Designing a nanobody against a DUF1488 domain-containing protein

The target, a DUF1488 domain-containing protein from Gammaproteobacteria: MGKHITFTGKNAWDATTNSMEFQVKIDGARTRCLISREALEDHFGADREKTVDQAFNDNRSEIERVATNIINKGLVNASGEYLIRSSNI

The starting nanobody, numbered sequentially along its chain: QVQLQESGGGLVQAGGSLRLSCAVSGIIFSINPMYWYRQAPGKQRELVAIISVLGFTRYADSAKGRFTISRDNTKNTVYLQMDNLKPEDTAVYYCNAKNDDVRYWGQGTQVTVSS

This is the structural model for those sequences.
Amino acid sequence: MGKHITFTGKNAWDATTNSMEFQVKIDGARTRCLISREALEDHFGADREKTVDQAFNDNRSEIERVATNIINKGLVNASGEYLIRSSNI
Amino acid sequence: QVQLQESGGGLVQAGGSLRLSCAVSGIIFSINPMYWYRQAPGKQRELVAIISVLGFTRYADSAKGRFTISRDNTKNTVYLQMDNLKPEDTAVYYCNAKNDDVRYWGQGTQVTVSS
Repeated sequence: MGKHITFTGKNAWDATTNSMEFQVKIDGARTRCLISREALEDHFGADREKTVDQAFNDNRSEIERVATNIINKGLVNASGEYLIRSSNI
Repeated sequence: QVQLQESGGGLVQAGGSLRLSCAVSGIIFSINPMYWYRQAPGKQRELVAIISVLGFTRYADSAKGRFTISRDNTKNTVYLQMDNLKPEDTAVYYCNAKNDDVRYWGQGTQVTVSS
């Protein structure tokens, strides 16, 4: 019925999209998630007092909770990925 | 200074295989998605494959099932394994990275597939 969602703990900065990429398994399948620099700046303190790495790592649990909400709502893009923007927080 | 150096091209019979390599320096490889493009004579350069920073891959329809992109962050190198090659795969193959608003291209490696 509900999806089985497990975050793997893997993340890396993506300099092309200006986002933190992180990995989730949904019913066993690896799936790409992204959180934008803008969302990290607006909601998690990036650029003023924290780097994007620090903002992500310090707030990983909350970011994963937001991603879980997006996944459960089926808000997947055409490439099969989940994108967190400031409007999702 | 950013450098992308492709290698591994050459002449191969149809049905054969080649493995292309692209050595990258001057940027932080581990935060850059990597791309392979190709350009045949008289045609526009086209995307072949993409690999994300965590290893998620996407392929153009013409490459699916025959080509495999991979990366080795310890060697700062991206690869393109090309199997079951066809004459229409003949092109100059380029690796590419985009950092901020700047695209970096290698000089390319020629792949020629004879019938």

Every structure and every effect on binding described here is a computational prediction, with nothing measured.

1. What does N32→Y + Y35→F + L54→I do to the starting design, our first template? Predicted binding is sharply reduced, and the mutant cannot be placed reliably on the target. Binder N32 and Y35 only grazed the target, whereas L54, in CDR2, lay against target K10, N11, A12, E21 and F22. Isoleucine branches nearer the backbone and may fit there poorly, though it is not tested alone.

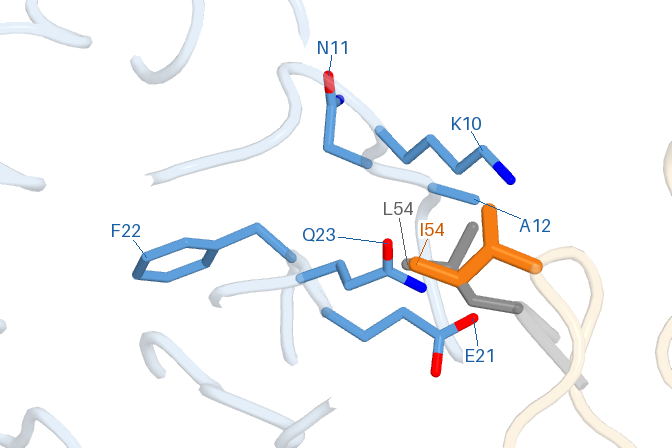
L54→I near target K10, N11, A12, E21 and F22, with the old side chain gray, the new one orange and target residues blue. In every panel, a dashed line is a polar contact in that particular model; only those that persist from model to model count as bonds in the text.

2. How does Y35→S + L54→N + G55→D fare? It is expected to be a much weaker binder, with no dependable model of the complex. Binder position 54 trades a greasy side chain for an amide, while an acid arrives beside target R30. Either could contribute, as could shrinking binder Y35.

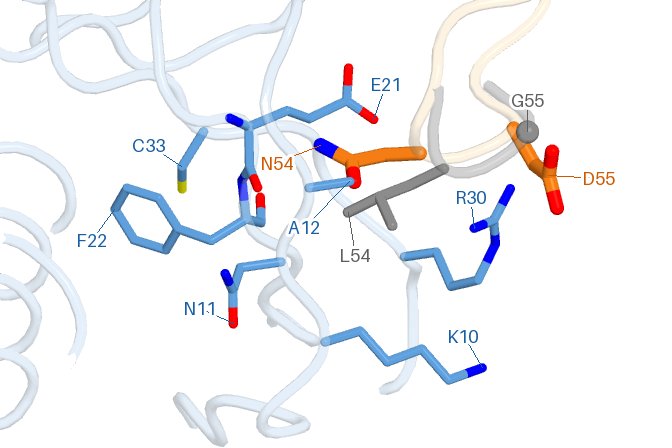
L54→N and G55→D laid onto the template's pose, near target A12, E21, F22 and R30.

3. What about V53→G + L54→I + F56→R, all in CDR2? They are predicted to diminish binding greatly, leaving its geometry uncertain. Binder V53 covered target A12, W13, D14 and E21, and F56 rested on target Q23, R30, T31 and R32. Glycine removes nonpolar surface, and arginine brings positive charge toward the target's own arginines, so both are plausible liabilities.

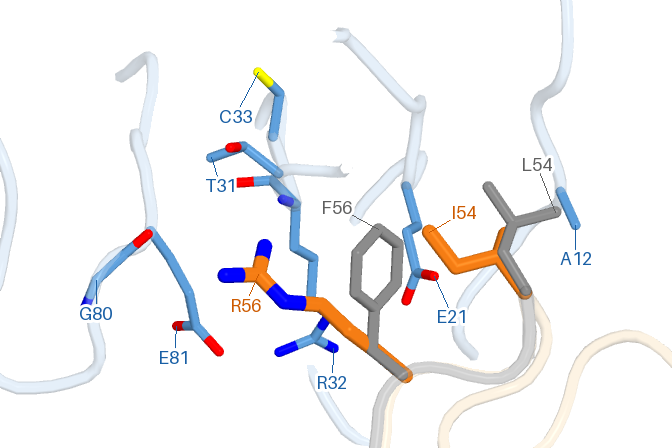
L54→I and F56→R laid onto the template's pose, near target A12, E21, T31 and R32.

4. And N32→D + L54→K + N99→S? Predicted binding falls steeply, and no reliable complex emerges. Both binder asparagines only brushed target A15. Lysine might seem a partner for target E21, but L54 hydrogen-bonded to that residue through its backbone, and a charge may be a poor replacement for leucine's packing.

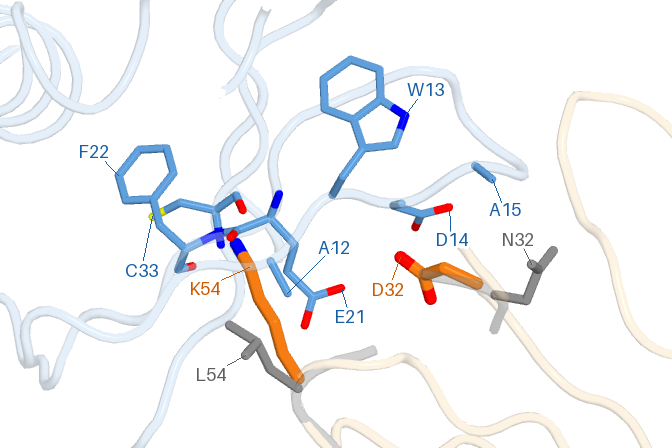
L54→K and N32→D laid onto the template's pose, near target A12, A15, E21 and F22.

5. What follows from S52→R + G55→F + D100→P? Predicted binding is essentially unchanged, and the template stays. Binder S52 hydrogen-bonded to target E21; arginine instead lies against target R32, gaining contact at the price of like charges. Binder F55 and P100 make only glancing contacts, while L54 loses its backbone bond to target E21 and K98 its packing against target T16. Gains and losses may cancel.

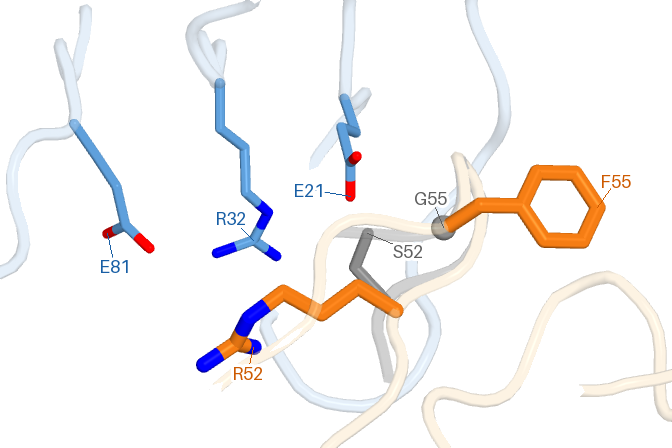
S52→R and G55→F near target E21, R32 and E81.

6. Where does Y35→T + G55→R + F56→N lead? The mutant is expected to bind far more weakly, and its position is unresolved. Binder Y35 hardly reached target T16. More likely causes are the loss of the F56 ring, a flat surface suited to lying along arginines, and the new positive charge beside target R30.

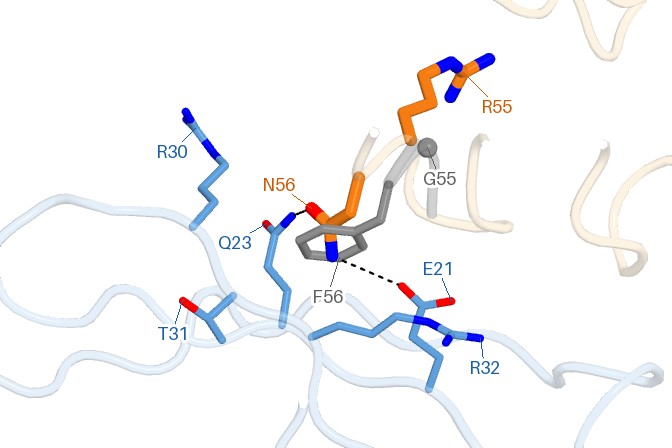
F56→N and G55→R near target Q23, R30, T31 and R32.

7. How about S52→E + L54→Y + N99→L? Predicted binding is heavily reduced, with no trustworthy placement. Glutamate puts an acid where binder S52 bonded to the acidic target E21, inviting repulsion, and tyrosine may be too bulky for the space binder L54 filled.

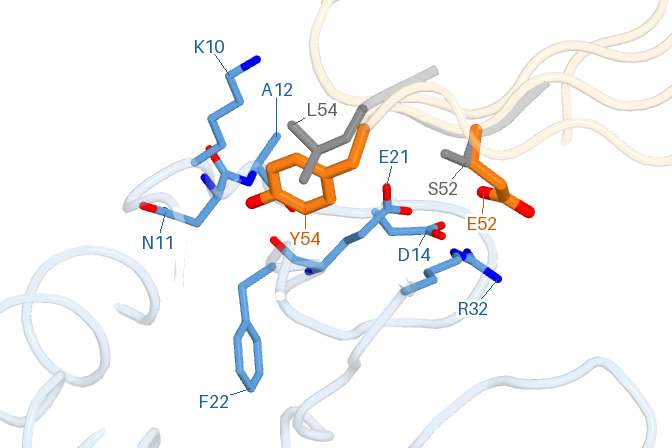
L54→Y and S52→E laid onto the template's pose, near target A12, D14, E21 and F22.

8. What is the effect of S52→D + L54→W + R58→N? This set is predicted to diminish binding severely, and the complex is poorly defined. Again an acid faces target E21 and a large ring replaces binder L54. Binder R58, which hydrogen-bonded to target S79, is also shortened, so the causes cannot be separated.

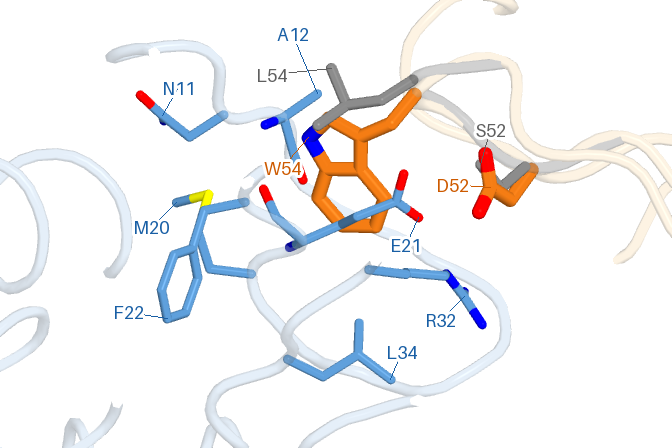
L54→W and S52→D laid onto the template's pose, near target A12, E21, F22 and R32.

9. What does G55→D do alone? Predicted binding is greatly reduced. Binder D55 gains a backbone hydrogen bond to target R30, and Y35 gains a hydrogen bond to target T16. However, binder I31, in CDR1, loses its packing against target W13 and A15 and its backbone-to-backbone bond with A15. The nanobody may shift, giving up more in CDR1 than it gains elsewhere.

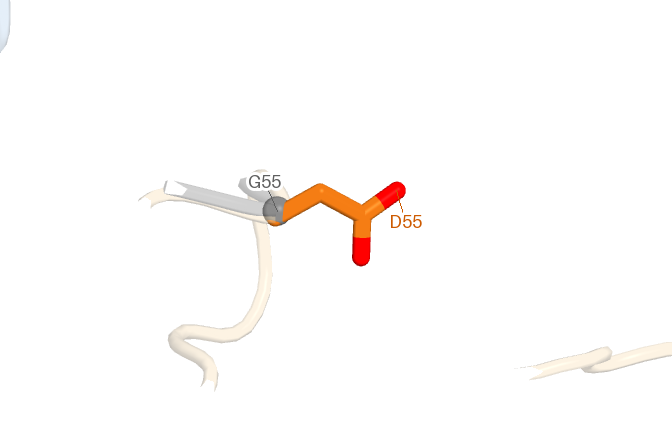
G55→D, with no target residue close enough to be drawn.

10. How does P33→W + L54→F + F56→Y turn out? It is expected to be a far weaker binder, and cannot be positioned with confidence. Binder P33 sat against target D14 and T16. All three substitutions enlarge side chains already in close contact with the target, so crowding is a reasonable guess.

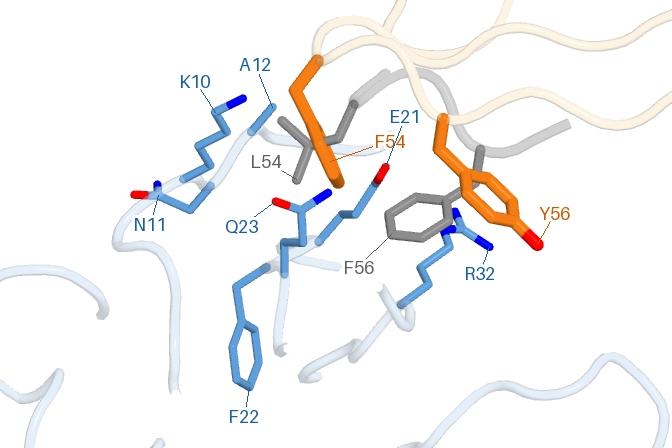
L54→F and F56→Y near target A12, E21, F22, Q23 and R32.

11. What comes of S30→D + S52→D + R58→K? Predicted binding drops sharply, without a settled binding arrangement. Binder S30 only skimmed target W13, and lysine keeps the charge of binder R58, though not its shape. The acid facing target E21 is the clearest suspect.

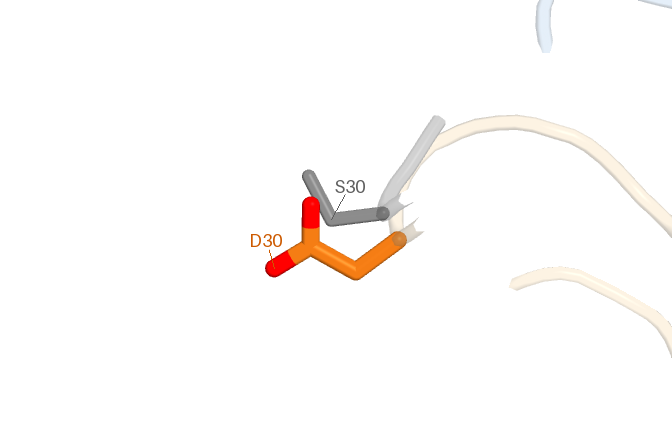
S30→D laid onto the template's pose, with no target residue close enough to be drawn.

12. And S52→E + G55→H + D100→E? These are predicted to diminish binding substantially, and no credible complex forms in the model. Binder G55 and D100 had only marginal contact with target R30 and A15, respectively. Repulsion from target E21 would fit every mutant with an acid at binder position 52, although each carries other substitutions.

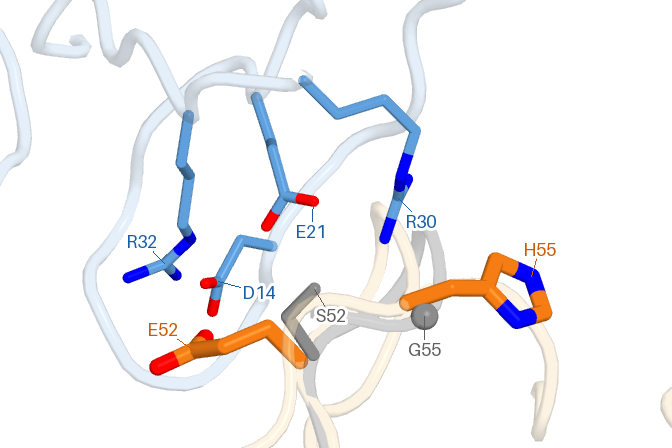
S52→E and G55→H laid onto the template's pose, near target D14, E21, R30 and R32.

13. What happens with P33→D + S52→A + F56→Y? Predicted binding is much reduced, and the placement is unreliable. Aspartate replaces binder P33 next to the acidic target D14, alanine lacks the hydroxyl that bonded to target E21, and tyrosine adds one to a closely packed ring. Any of these could matter.

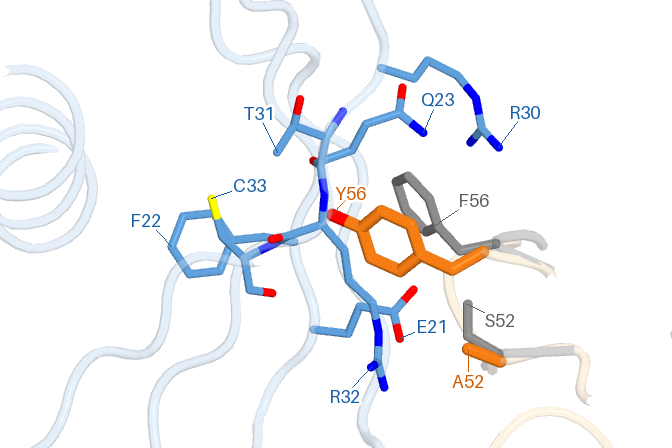
F56→Y and S52→A laid onto the template's pose, near target E21, Q23, R30 and R32.

14. What does N32→L do in CDR1? The mutant is expected to be a stronger binder and becomes the template. Like asparagine, leucine only grazes target A15, so the contacts do not explain the gain. A nonpolar neighbor may suit that alanine better, or help shape the binder's loop.

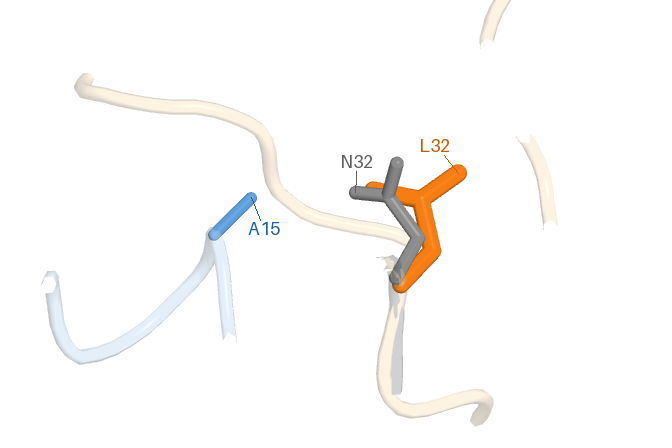
N32→L near target A15.

15. How does S52→T fare on this template? Predicted binding is sharply reduced. Threonine keeps serine's hydrogen bond to target E21 and the contact it makes here with target R32, and binder F56 even gains contact with target E21. The contacts leave the loss unexplained; the extra methyl group may strain the local fit.

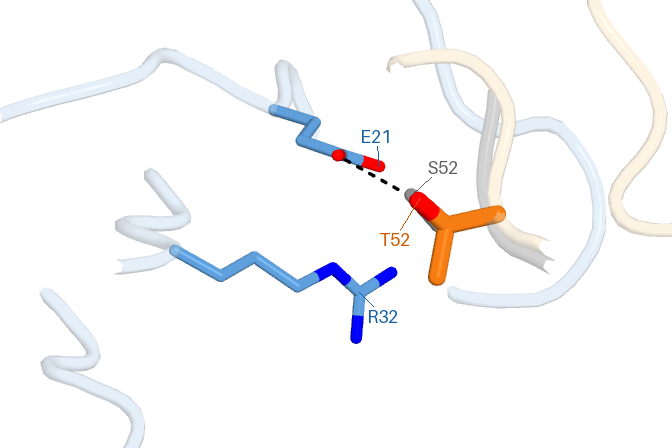
S52→T near target E21 and R32.

16. What about P33→N? It is predicted to diminish binding. Asparagine hydrogen-bonds to target D14 and, through its backbone, to target T16, while binder F56 gains contact with target E21. Yet proline's packing against target D14 is lost, as is that of binder L54 against target K10. The new bonds apparently do not repay the lost packing and rigidity.

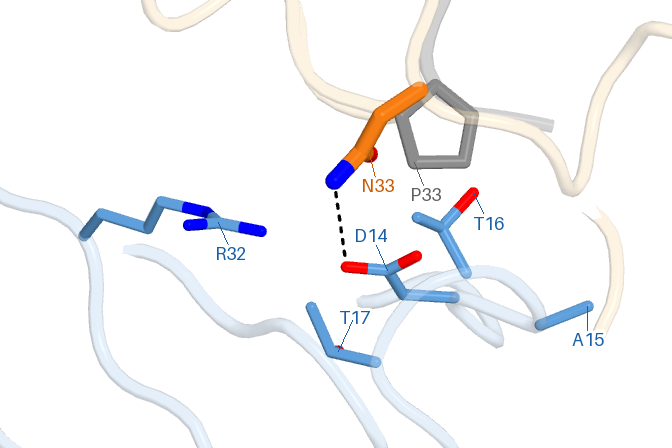
P33→N near target D14, A15 and T16.

17. What results from S30→T + L32→F + G55→S? Predicted binding is improved, and this mutant becomes the template. Binder F32 rests against target A15, which leucine only brushed, while T30 remains marginal at target W13. Binder G55 had no consistent contact in the previous template; now both S55 and L54 make backbone hydrogen bonds to target R30. Either the packing or the bonds could account for the gain.

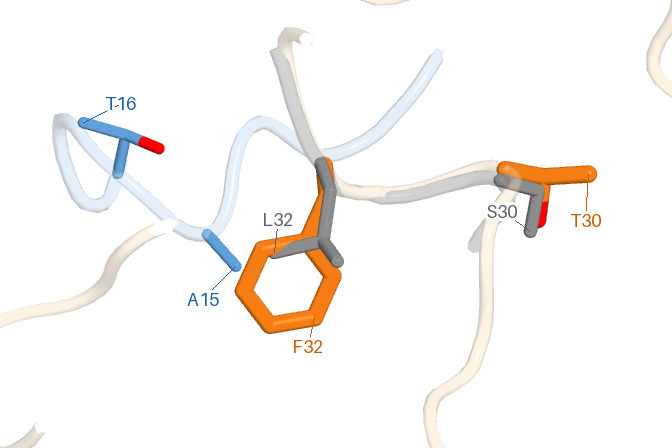
L32→F and S30→T near target A15 and T16.

18. What does L54→N do by itself? The mutant is expected to be a much weaker binder, with no reliable placement. Leucine fitted against target K10, N11, A12, E21 and F22, its backbone bonding to target E21 and R30. Asparagine is similar in size but polar, which suggests that nonpolar packing holds this part of CDR2 in place.

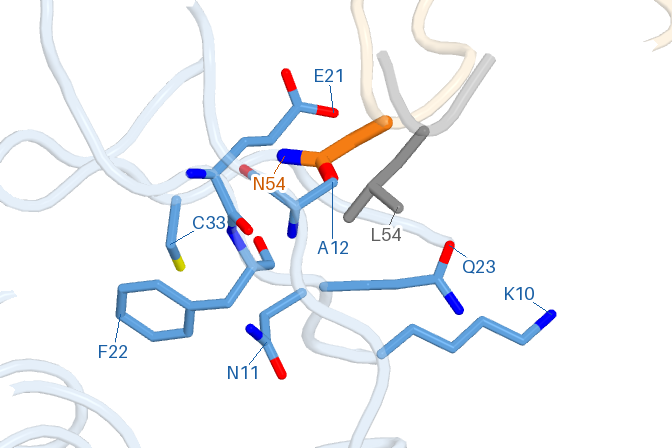
L54→N laid onto the template's pose, near target K10, N11, A12, E21 and F22.

19. And S52→R alone? Predicted binding is greatly reduced. Arginine gives up serine's bond to target E21 and presses against the like-charged target R32. Binder F56 gains contact with target E21, but D100 loses a hydrogen bond to target N18. Mutant 5 tolerated this arginine, so its cost seems to depend on the accompanying substitutions or the template.

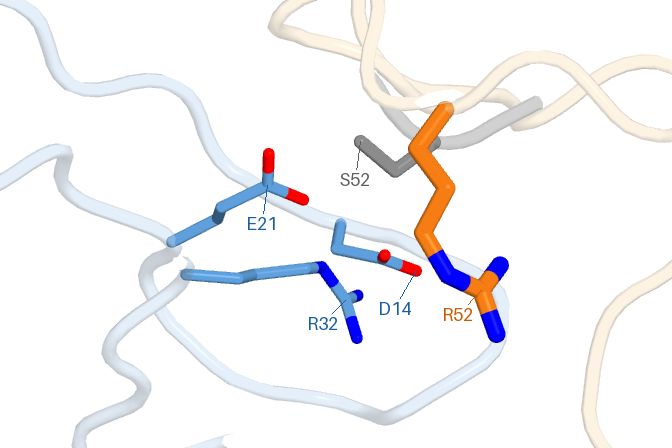
S52→R near target D14, E21 and R32.

The best design overall is mutant 17, which carries S30→T + N32→F + G55→S relative to the start. It is expected to be a much stronger binder than the starting nanobody, and its interface is modelled with confidence.

Its sequence: QVQLQESGGGLVQAGGSLRLSCAVSGIIFTIFPMYWYRQAPGKQRELVAIISVLSFTRYADSAKGRFTISRDNTKNTVYLQMDNLKPEDTAVYYCNAKNDDVRYWGQGTQVTVSS

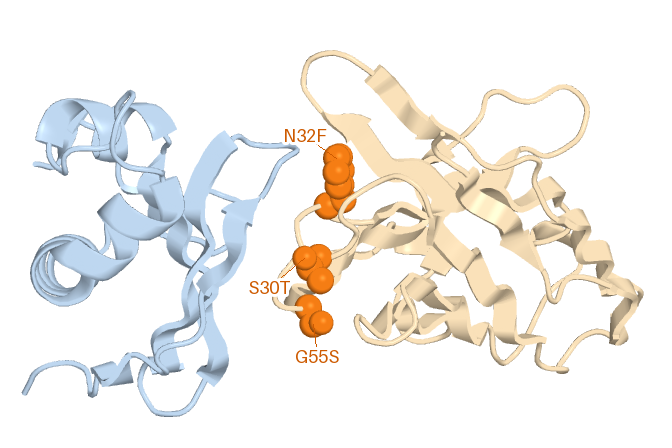
The whole final complex, with the target pale blue, the binder pale orange and side chains that differ from the start as orange spheres.

What does this target want? The predictions favor a CDR2 that lays nonpolar side chains across its strands: binder V53 against target A12 through D14 and E21, L54 against target K10 through A12, E21 and F22, and F56 against target Q23 and R30 through R32. Between and beside them, they favor small serines, with binder S52 bonding to target E21 and S55 making a backbone bond to target R30.

In CDR1, the predictions favor nonpolar residues along target W13 through T16: binder I31 with its backbone bond to target A15, leucine or phenylalanine at 32, and proline at 33. Polar contacts complete the modelled interface. Binder R58 forms a salt bridge with target E81 despite lying near target R32, the backbone of K98 bonds to target T16, and D100 bonds to target N18, though none is tested alone.

The clearest things to avoid, each predicted to reduce binding by itself, are asparagine at binder position 33 or 54, threonine or arginine at 52, and aspartate at 55. Acids at 52 and other replacements of V53, L54 or F56 also fare badly, but only in combinations, so that evidence is weaker. Extra hydrogen bonds do not appear to be worth losing existing packing for.